# Side-chain replacements in a minibinder against acylphosphatase

A tyrosine stood out from a helix of the target, an acylphosphatase from the Parcubacteria group, and a loop and two helices of a 69-residue minibinder gathered around its ring.

Target sequence: MRKKCHFYGQVQGIGFRYVANTVAEEYGLYGWVKNNKDGSVTLVIEGLNDSVQFMIDYLKKFFHENIDKVEEKDEPEERLCSFEIKYETK

Starting binder sequence: NNNLPYIDLDGDLTKSVALQVFDGFVSAGREEGAMDQAKKHIRIMINAFEKAGDLETAEILKEKLAKLN

Predicted starting complex, target first:
């Protein structure tokens, strides 16, 4: 399963990308997480169906107070082999 | 994985954010009955601050972790 998620709200500067990386490493999930210029966060997760769903639900609970909206979209798998934090240059 | 690569702490994990993330891991661990896992995540975070050279923040987190028991 591969999902692309957009988290909206006060979701930057709260450790979102750090916690996402920690959970992905623990459950053997691949993908990436990035802060967007509009203040939102994009998360792409690829792996076993139950593990992908667990990570999304974990992040929703962990950051519940900061998230206003989450948009989720299924995507074709790309056979990713790592999880990474993507940083924007200024 | 216990050996996380270097993470840019200036943008993602400041001292004040790390204290909030600490509390988040504890809360998640208590809700799920997984405090050993929560403590593992906290130790990984402590190591990240030590690798970044922020030993003051690492020590604060170690003290908070010791008081959980």
């Amino acid at each position: 399963m591969r999902k692309k998620c957009h988290f909206y709200g006060q979701v930057q500067g709260i450790g979102f990308r750090y916690v996402a990386n920690t959970v992905a490493e623990e459950y053997g999930l691949y993908g990436w997480v990035k802060n967007n210029k509009d203040g939102s966060v994009t998360l792409v997760i690829e792996g076993l169906n139950d593990s992908v769903q667990f990570m999304i639900d974990y992040l929703k609970k962990f950051f519940h107070e900061n998230i206003d909206k989450v948009e989720e979209k299924d995507e074709p798998e790309e056979r990713l082999c790592s999880f990474e934090i993507k940083y924007e240059t200024k | 994985n216990n050996n996380l690569p270097y993470i840019d702490l200036d943008g993602d994990l400041t001292k004040s954010v790390a204290l909030q993330v600490f509390d988040g891991f504890v809360s998640a661990g208590r809700e799920e009955g997984a405090m050993d896992q929560a403590k593992k995540h906290i130790r990984i975070m402590i190591n990240a601050f030590e690798k970044a050279g922020d030993l003051e923040t690492a020590e604060i987190l170690k003290e908070k972790l010791a008081k959980l028991n």

All structures and effects on binding described here were computed, and none was tested by experiment.

That tyrosine, Tyr18, initially touched the binder's Ile7, Leu13, Phe25 and Met45. The binder's loop also reached target Arg17, its first helix ran past target Val19, Tyr58, Lys61 and Phe62, and its second met target Thr22 and Glu26. Each variant was made from the running best, at first the starting design, and compared with it.

## Asp8→Ser + His41→Gln

This pair was predicted to be strongly destabilizing for binding. Binder Asp8 had rested against target Tyr87, and binder His41 against target Thr22. The variant could not be placed reliably on the target, so its contacts were unknown, and neither replacement could be blamed alone.

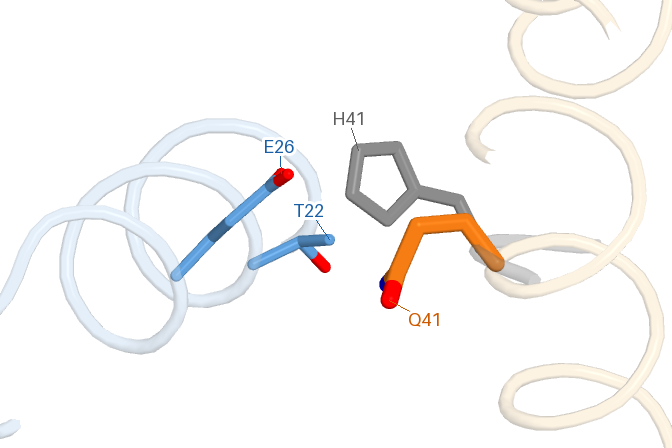
His41→Gln overlaid on the earlier pose near target Thr22 and Glu26, with the old side chain gray, the new one orange and target residues blue. Each close-up shows one of several predicted models, with close polar atoms joined by dashes; a bond that most other predictions lack is treated as absent in the text.

## Phe25→Met + Ala28→Pro

Of the running best and this variant, the better predicted binder was the running best, by far. Binder Phe25 had covered target Tyr18, Val19 and Phe62, while Ala28 touched target Tyr58. No dependable complex emerged. Losing an aromatic ring could have weakened the packing, and proline, which lacks a backbone amide hydrogen, could have distorted the first helix.

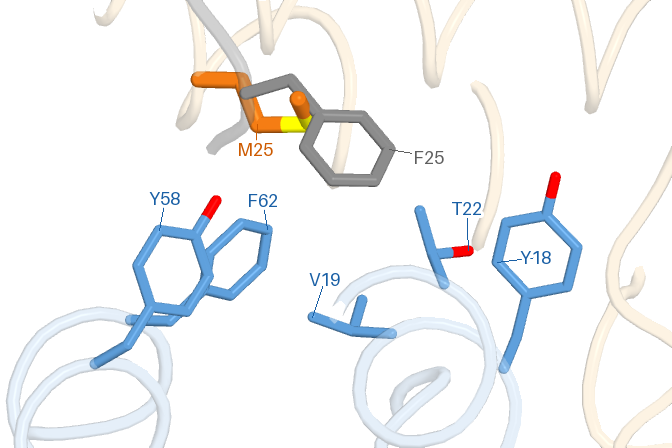
Phe25→Met overlaid on the earlier pose, among target Tyr18, Val19, Thr22, Tyr58 and Phe62.

## Gln37→Lys + Met45→Ser

Introduced into the binder's second helix, these replacements severely compromised the predicted affinity. Gln37 had hydrogen-bonded to target Glu26 and Tyr27, and Met45 had met target Tyr18 through packing and a backbone hydrogen bond. The variant's position was uncertain, but lysine may have fitted the polar contacts poorly, or serine may have been too small to cover the ring.

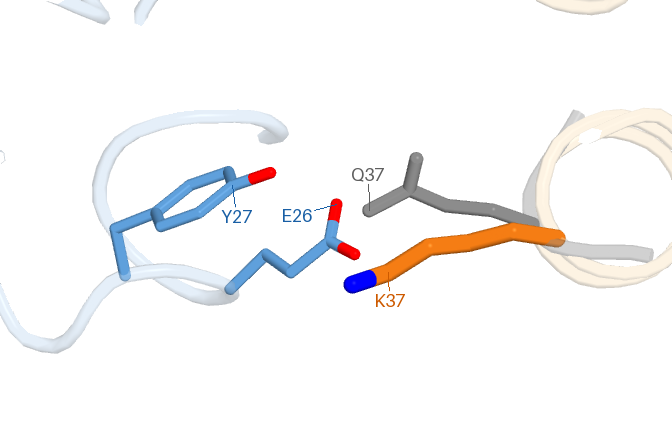
Gln37→Lys overlaid on the earlier pose, beside target Glu26 and Tyr27.

## Gly11→Pro

Against the running best, Gly11→Pro was predicted to leave a far poorer binder. This loop glycine had no consistent contact with the target, and the variant gave no trustworthy arrangement to inspect. Glycine can adopt backbone angles forbidden to proline, so the loop may have lost a shape it needed. The starting design remained the running best.

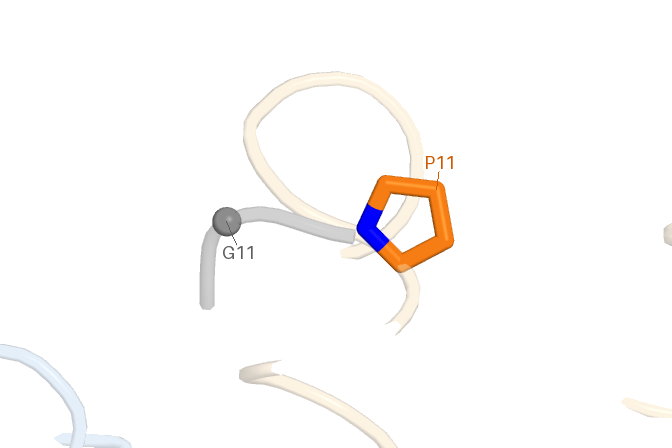
Gly11→Pro overlaid on the earlier pose, with no target residue near enough to draw.

## Glu32→Lys

Predicted binding improved after Glu32→Lys, and the variant became the running best. Binder Glu32 had formed a salt bridge with target Lys61, whereas the lysine found no lasting partner. The neighboring binder Glu31 took over, lying against Lys61 and pairing with its charge. That handover may explain why the old bridge was dispensable, though it did not fully account for the gain.

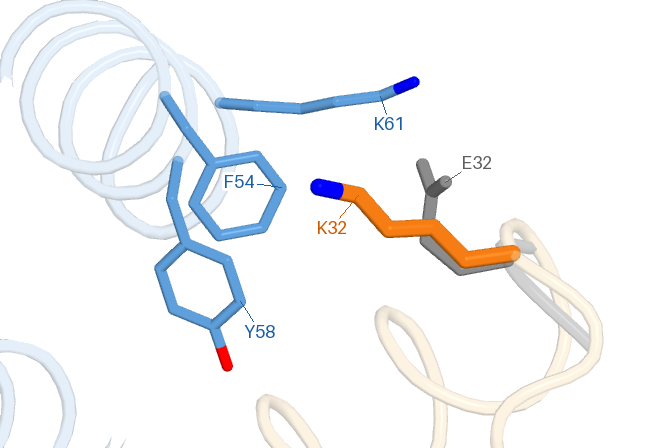
Glu32→Lys beside target Phe54, Tyr58 and Lys61.

## Asp8→Pro + Lys40→Arg

The computed verdict on this pair was stabilizing for binding, and both were carried forward. Binder position 8 only grazed target Tyr18, before and after. Lys40 had a salt bridge to target Glu26 that Arg40 did not retain in this model.

Elsewhere, binder Asp10 gained a hydrogen bond to the backbone of target Tyr18 and Asp12 met target Gly13, while Met45 lost its hydrogen bond and Glu31 its packing. Proline may have stiffened the loop in a useful shape, but its effect was not separated from the arginine's.

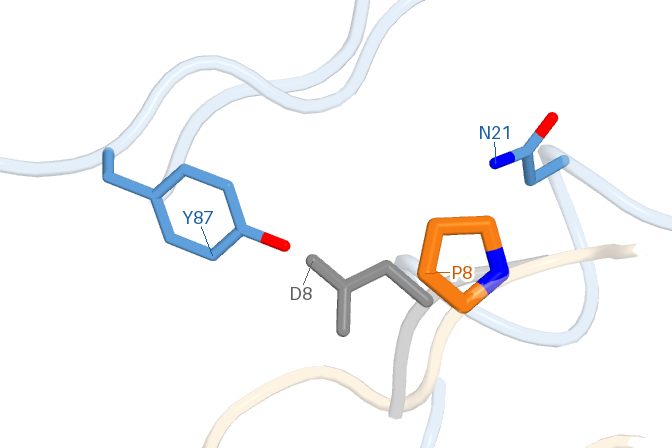
Asp8→Pro near target Asn21 and Tyr87.

## Ala28→Val + Lys32→Leu

Between this variant and the running best, the better modeled binder was the variant, so both replacements were kept. Binder Ala28 had touched only target Tyr58, while valine reached Lys61 and Phe62 too. Binder Lys32 had sat near the like charge of target Lys61, while leucine nestled against Phe54, Tyr58 and Lys61.

Together they probably relieved repulsion and buried more of this aromatic patch, including the hydrocarbon stem of the target lysine. The gain came even though binder Gln37 and His41 lost contacts with target Glu26.

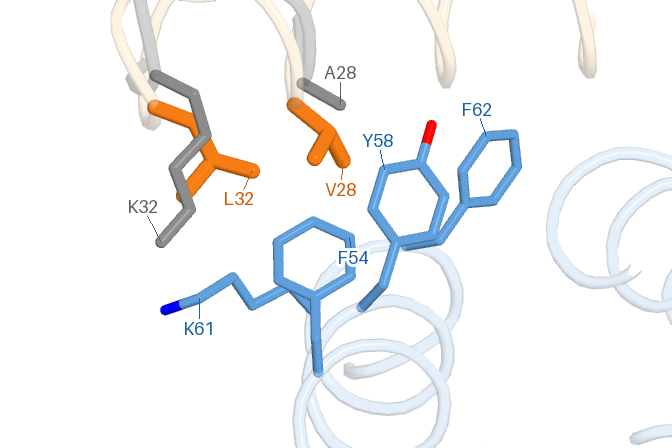
Ala28→Val + Lys32→Leu facing target Phe54, Tyr58, Lys61 and Phe62.

## Asp12→Ile

Placed in the binder's loop, Asp12→Ile roughly conserved the expected affinity and was not adopted. Aspartate had touched target Gly13 and formed a salt bridge with Arg17. Isoleucine leaned on Arg17 and Tyr18 instead, while binder Pro5 and Asp10 lost contacts. New nonpolar packing apparently offset those losses.

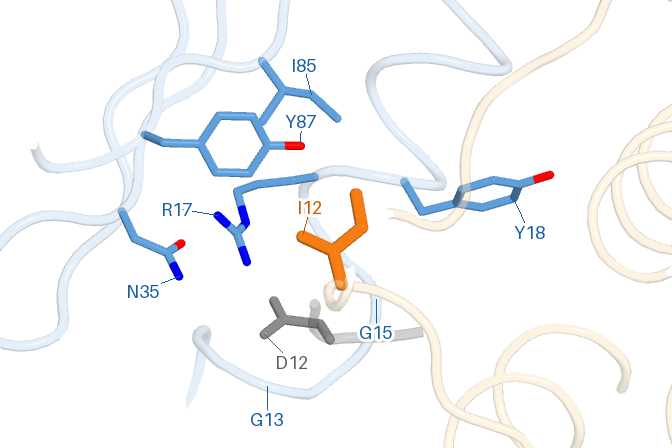
Asp12→Ile with nearby target residues, including Gly13, Arg17 and Tyr18.

## Val17→Thr + Phe25→Met

Relative to the running best, this pair was predicted to make a poorer binder, and it was set aside. Binder Thr17 kept valine's contact with target Ile14 but brought a hydroxyl to a nonpolar partner. Met25 kept phenylalanine's contact with target Phe62 but lost Val19, and binder Leu32 parted from target Tyr58. Either replacement could have eroded the first helix's hydrophobic fit.

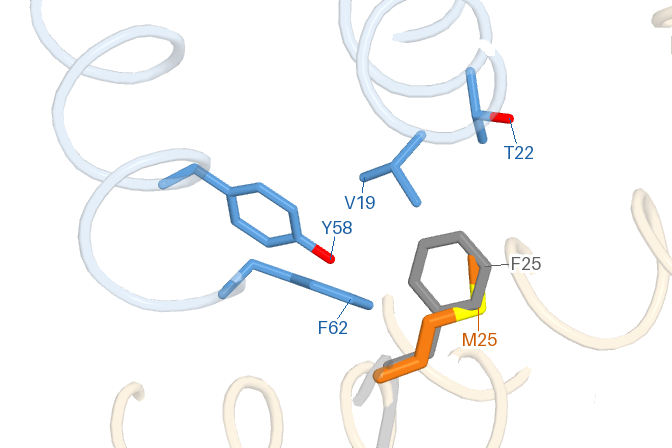
Phe25→Met among target Val19, Thr22, Tyr58 and Phe62.

## Leu13→Met

Modeled binding improved after Leu13→Met, giving a new running best. Both side chains lay against target Tyr18, but binder Leu9 now joined them at the ring, and Asp10 gained a salt bridge to target Arg17. The flexible, unbranched methionine may have let the loop settle more closely.

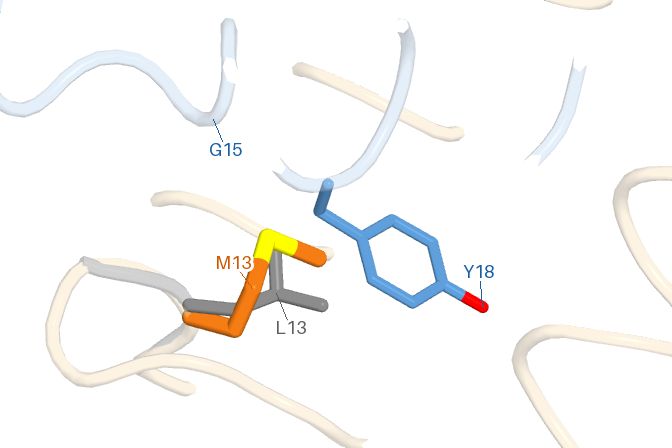
Leu13→Met beside target Gly15 and Tyr18.

## Leu9→Pro

This replacement was computed to be about neutral for binding, and leucine stayed. Binder Leu9 had pressed against target Tyr18, which proline merely brushed. Either that contact contributed little, or a stiffer loop compensated for its loss.

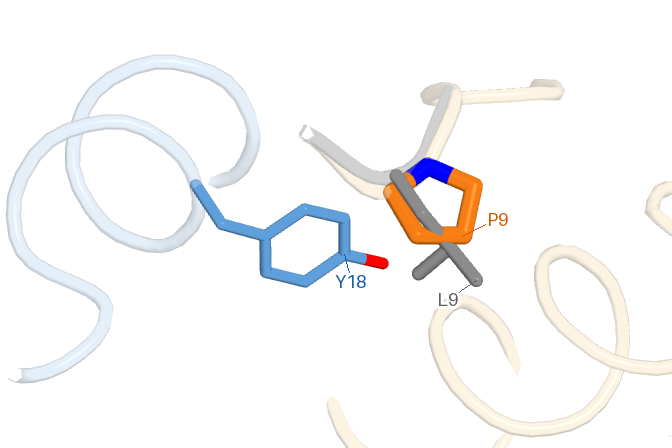
Leu9→Pro next to target Tyr18.

## Gly24→Arg + Phe25→Tyr

Neither this variant nor the running best was clearly the better predicted binder, so the running best stood. Binder Gly24 had scarcely reached target Phe62. Arginine lay along it and hydrogen-bonded to its backbone and to target Asn66. Tyr25 kept Phe62 but lost target Val19, and binder Leu32 lost target Phe54. The gains and losses may have canceled.

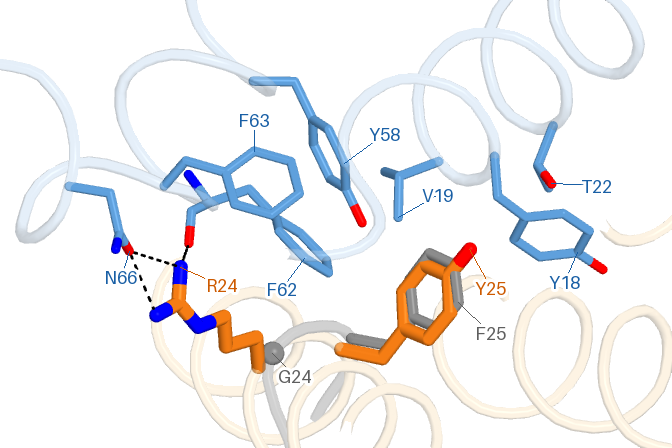
Gly24→Arg + Phe25→Tyr with target residues including Val19, Phe62 and Asn66.

## Met13→Trp + Glu31→Asp

Together these replacements compromised the computed affinity, and neither was kept. Binder Trp13 added target Gly15 to methionine's contact with Tyr18, and Asp31 preserved the salt bridge to target Lys61 while adding packing. However, binder Asp10 lost its hold on target Tyr18 and Ile85, despite a new hydrogen bond to Arg17, and Asp12 left target Gly13. The bulky indole may have displaced the loop, although it was never tried alone.

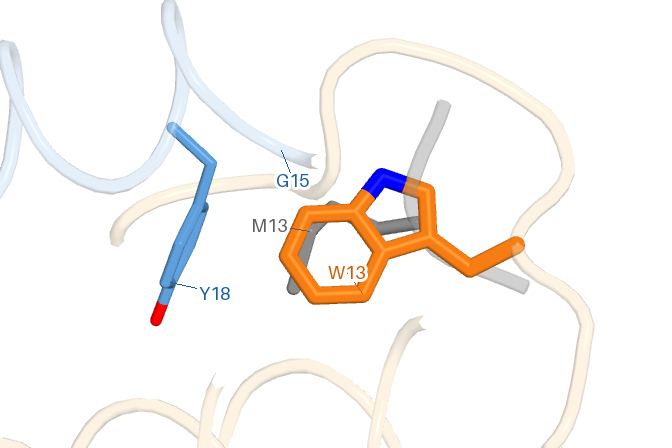
Met13→Trp beside target Gly15 and Tyr18.

## Asp10→Ser + Leu32→Met

Against the running best, this pair was predicted to leave binding essentially unchanged, and it was not carried forward. Binder Asp10 had engaged target Arg17, Tyr18 and Ile85, whereas serine only touched Arg17. Met32 retained target Phe54 and Tyr58 but not Lys61. New hydrogen bonds from binder Asp12 to the backbone of target Ile14 and Gly15 may have compensated.

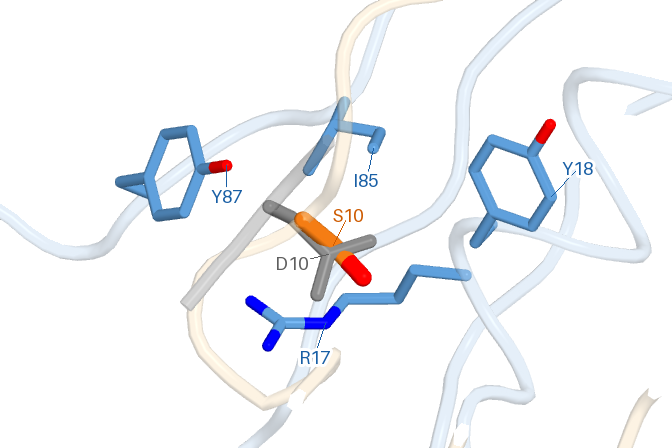
Asp10→Ser near target Arg17, Tyr18, Ile85 and Tyr87.

## Asp10→Asn

Expected binding remained comparable after Asp10→Asn, so aspartate was retained. Asparagine still touched target Ile85 but lacked the salt bridge to Arg17 and the hydrogen bond to the Tyr18 backbone. Those bonds probably offered little net benefit, as often happens when polar groups must give up water to pair.

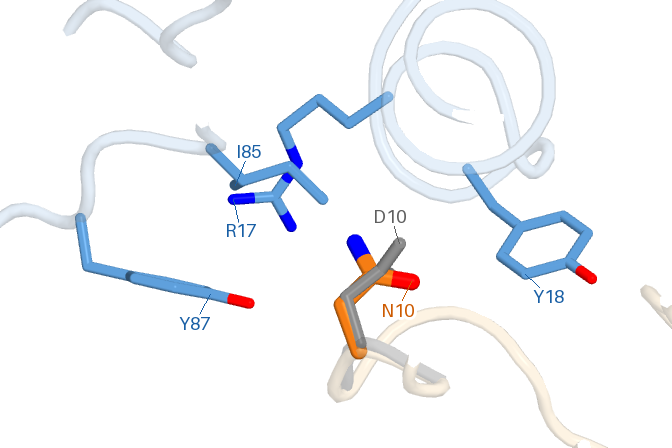
Asp10→Asn near target Arg17, Tyr18, Ile85 and Tyr87.

## Met45→Phe

The predicted effect of Met45→Phe on binding was roughly neutral, and methionine stayed. Both side chains rested on target Tyr18. Binder Phe25 and His41 gained contacts while Pro5 and Asp10 lost some, suggesting that the interface accommodated the ring without profiting from it.

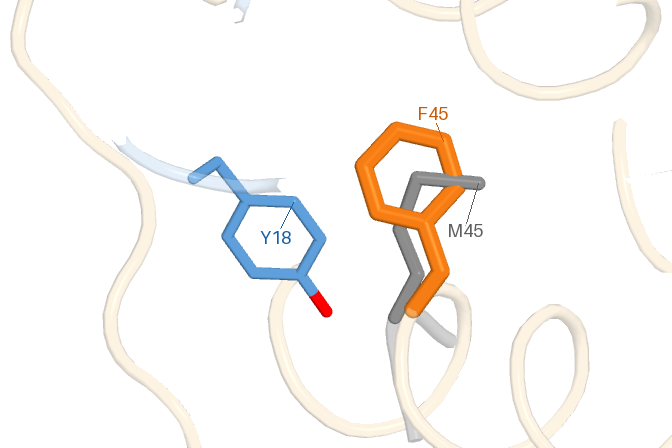
Met45→Phe against target Tyr18.

## The overall best design

The best design was the one obtained with Leu13→Met. It carried Asp8→Pro + Leu13→Met + Ala28→Val + Glu32→Leu + Lys40→Arg relative to the start and was predicted to bind far better. In its confidently modeled complex, binder Arg40 did form a salt bridge with target Glu26, a reminder that individual contacts varied between models.

Final binder sequence: NNNLPYIPLDGDMTKSVALQVFDGFVSVGRELGAMDQAKRHIRIMINAFEKAGDLETAEILKEKLAKLN

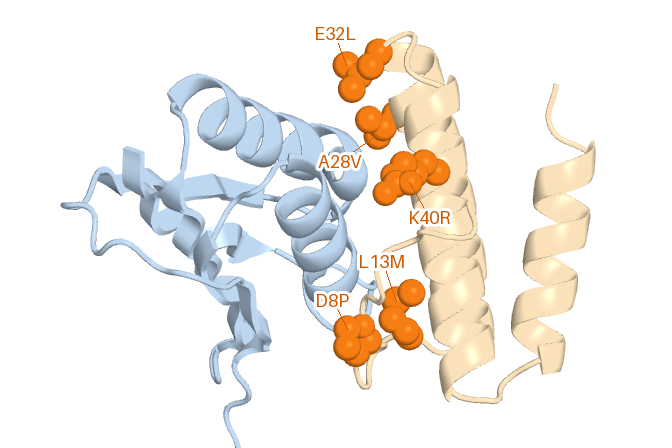
The whole final complex, with the target pale blue, the binder pale orange and side chains that differ from the start as orange spheres.

## What this target wants from a binder

The predictions favored nonpolar cover for two regions. Target Tyr18 was enclosed by binder Ile7, Leu9, Met13 and Met45, with methionine preferred to leucine at 13 and some latitude at 9 and 45. The patch of target Phe54, Tyr58, Lys61 and Phe62 suited binder Val28 and Leu32 as a pair, while Val17, Val21 and Phe25 extended that hydrophobic face toward target Ile14 and Val19.

Charged partners lined these regions: binder Asp10 and Asp12 for target Arg17, Glu31 for target Lys61, and Arg40 for target Glu26. Either loop aspartate could be replaced at little predicted cost.

The predictions favored keeping binder Gly11 and avoiding proline there. With less certainty, because these replacements came in pairs, they also favored retaining Phe25, Gln37 and His41, and avoiding tryptophan at 13, threonine at 17, proline at 28 and serine at 45.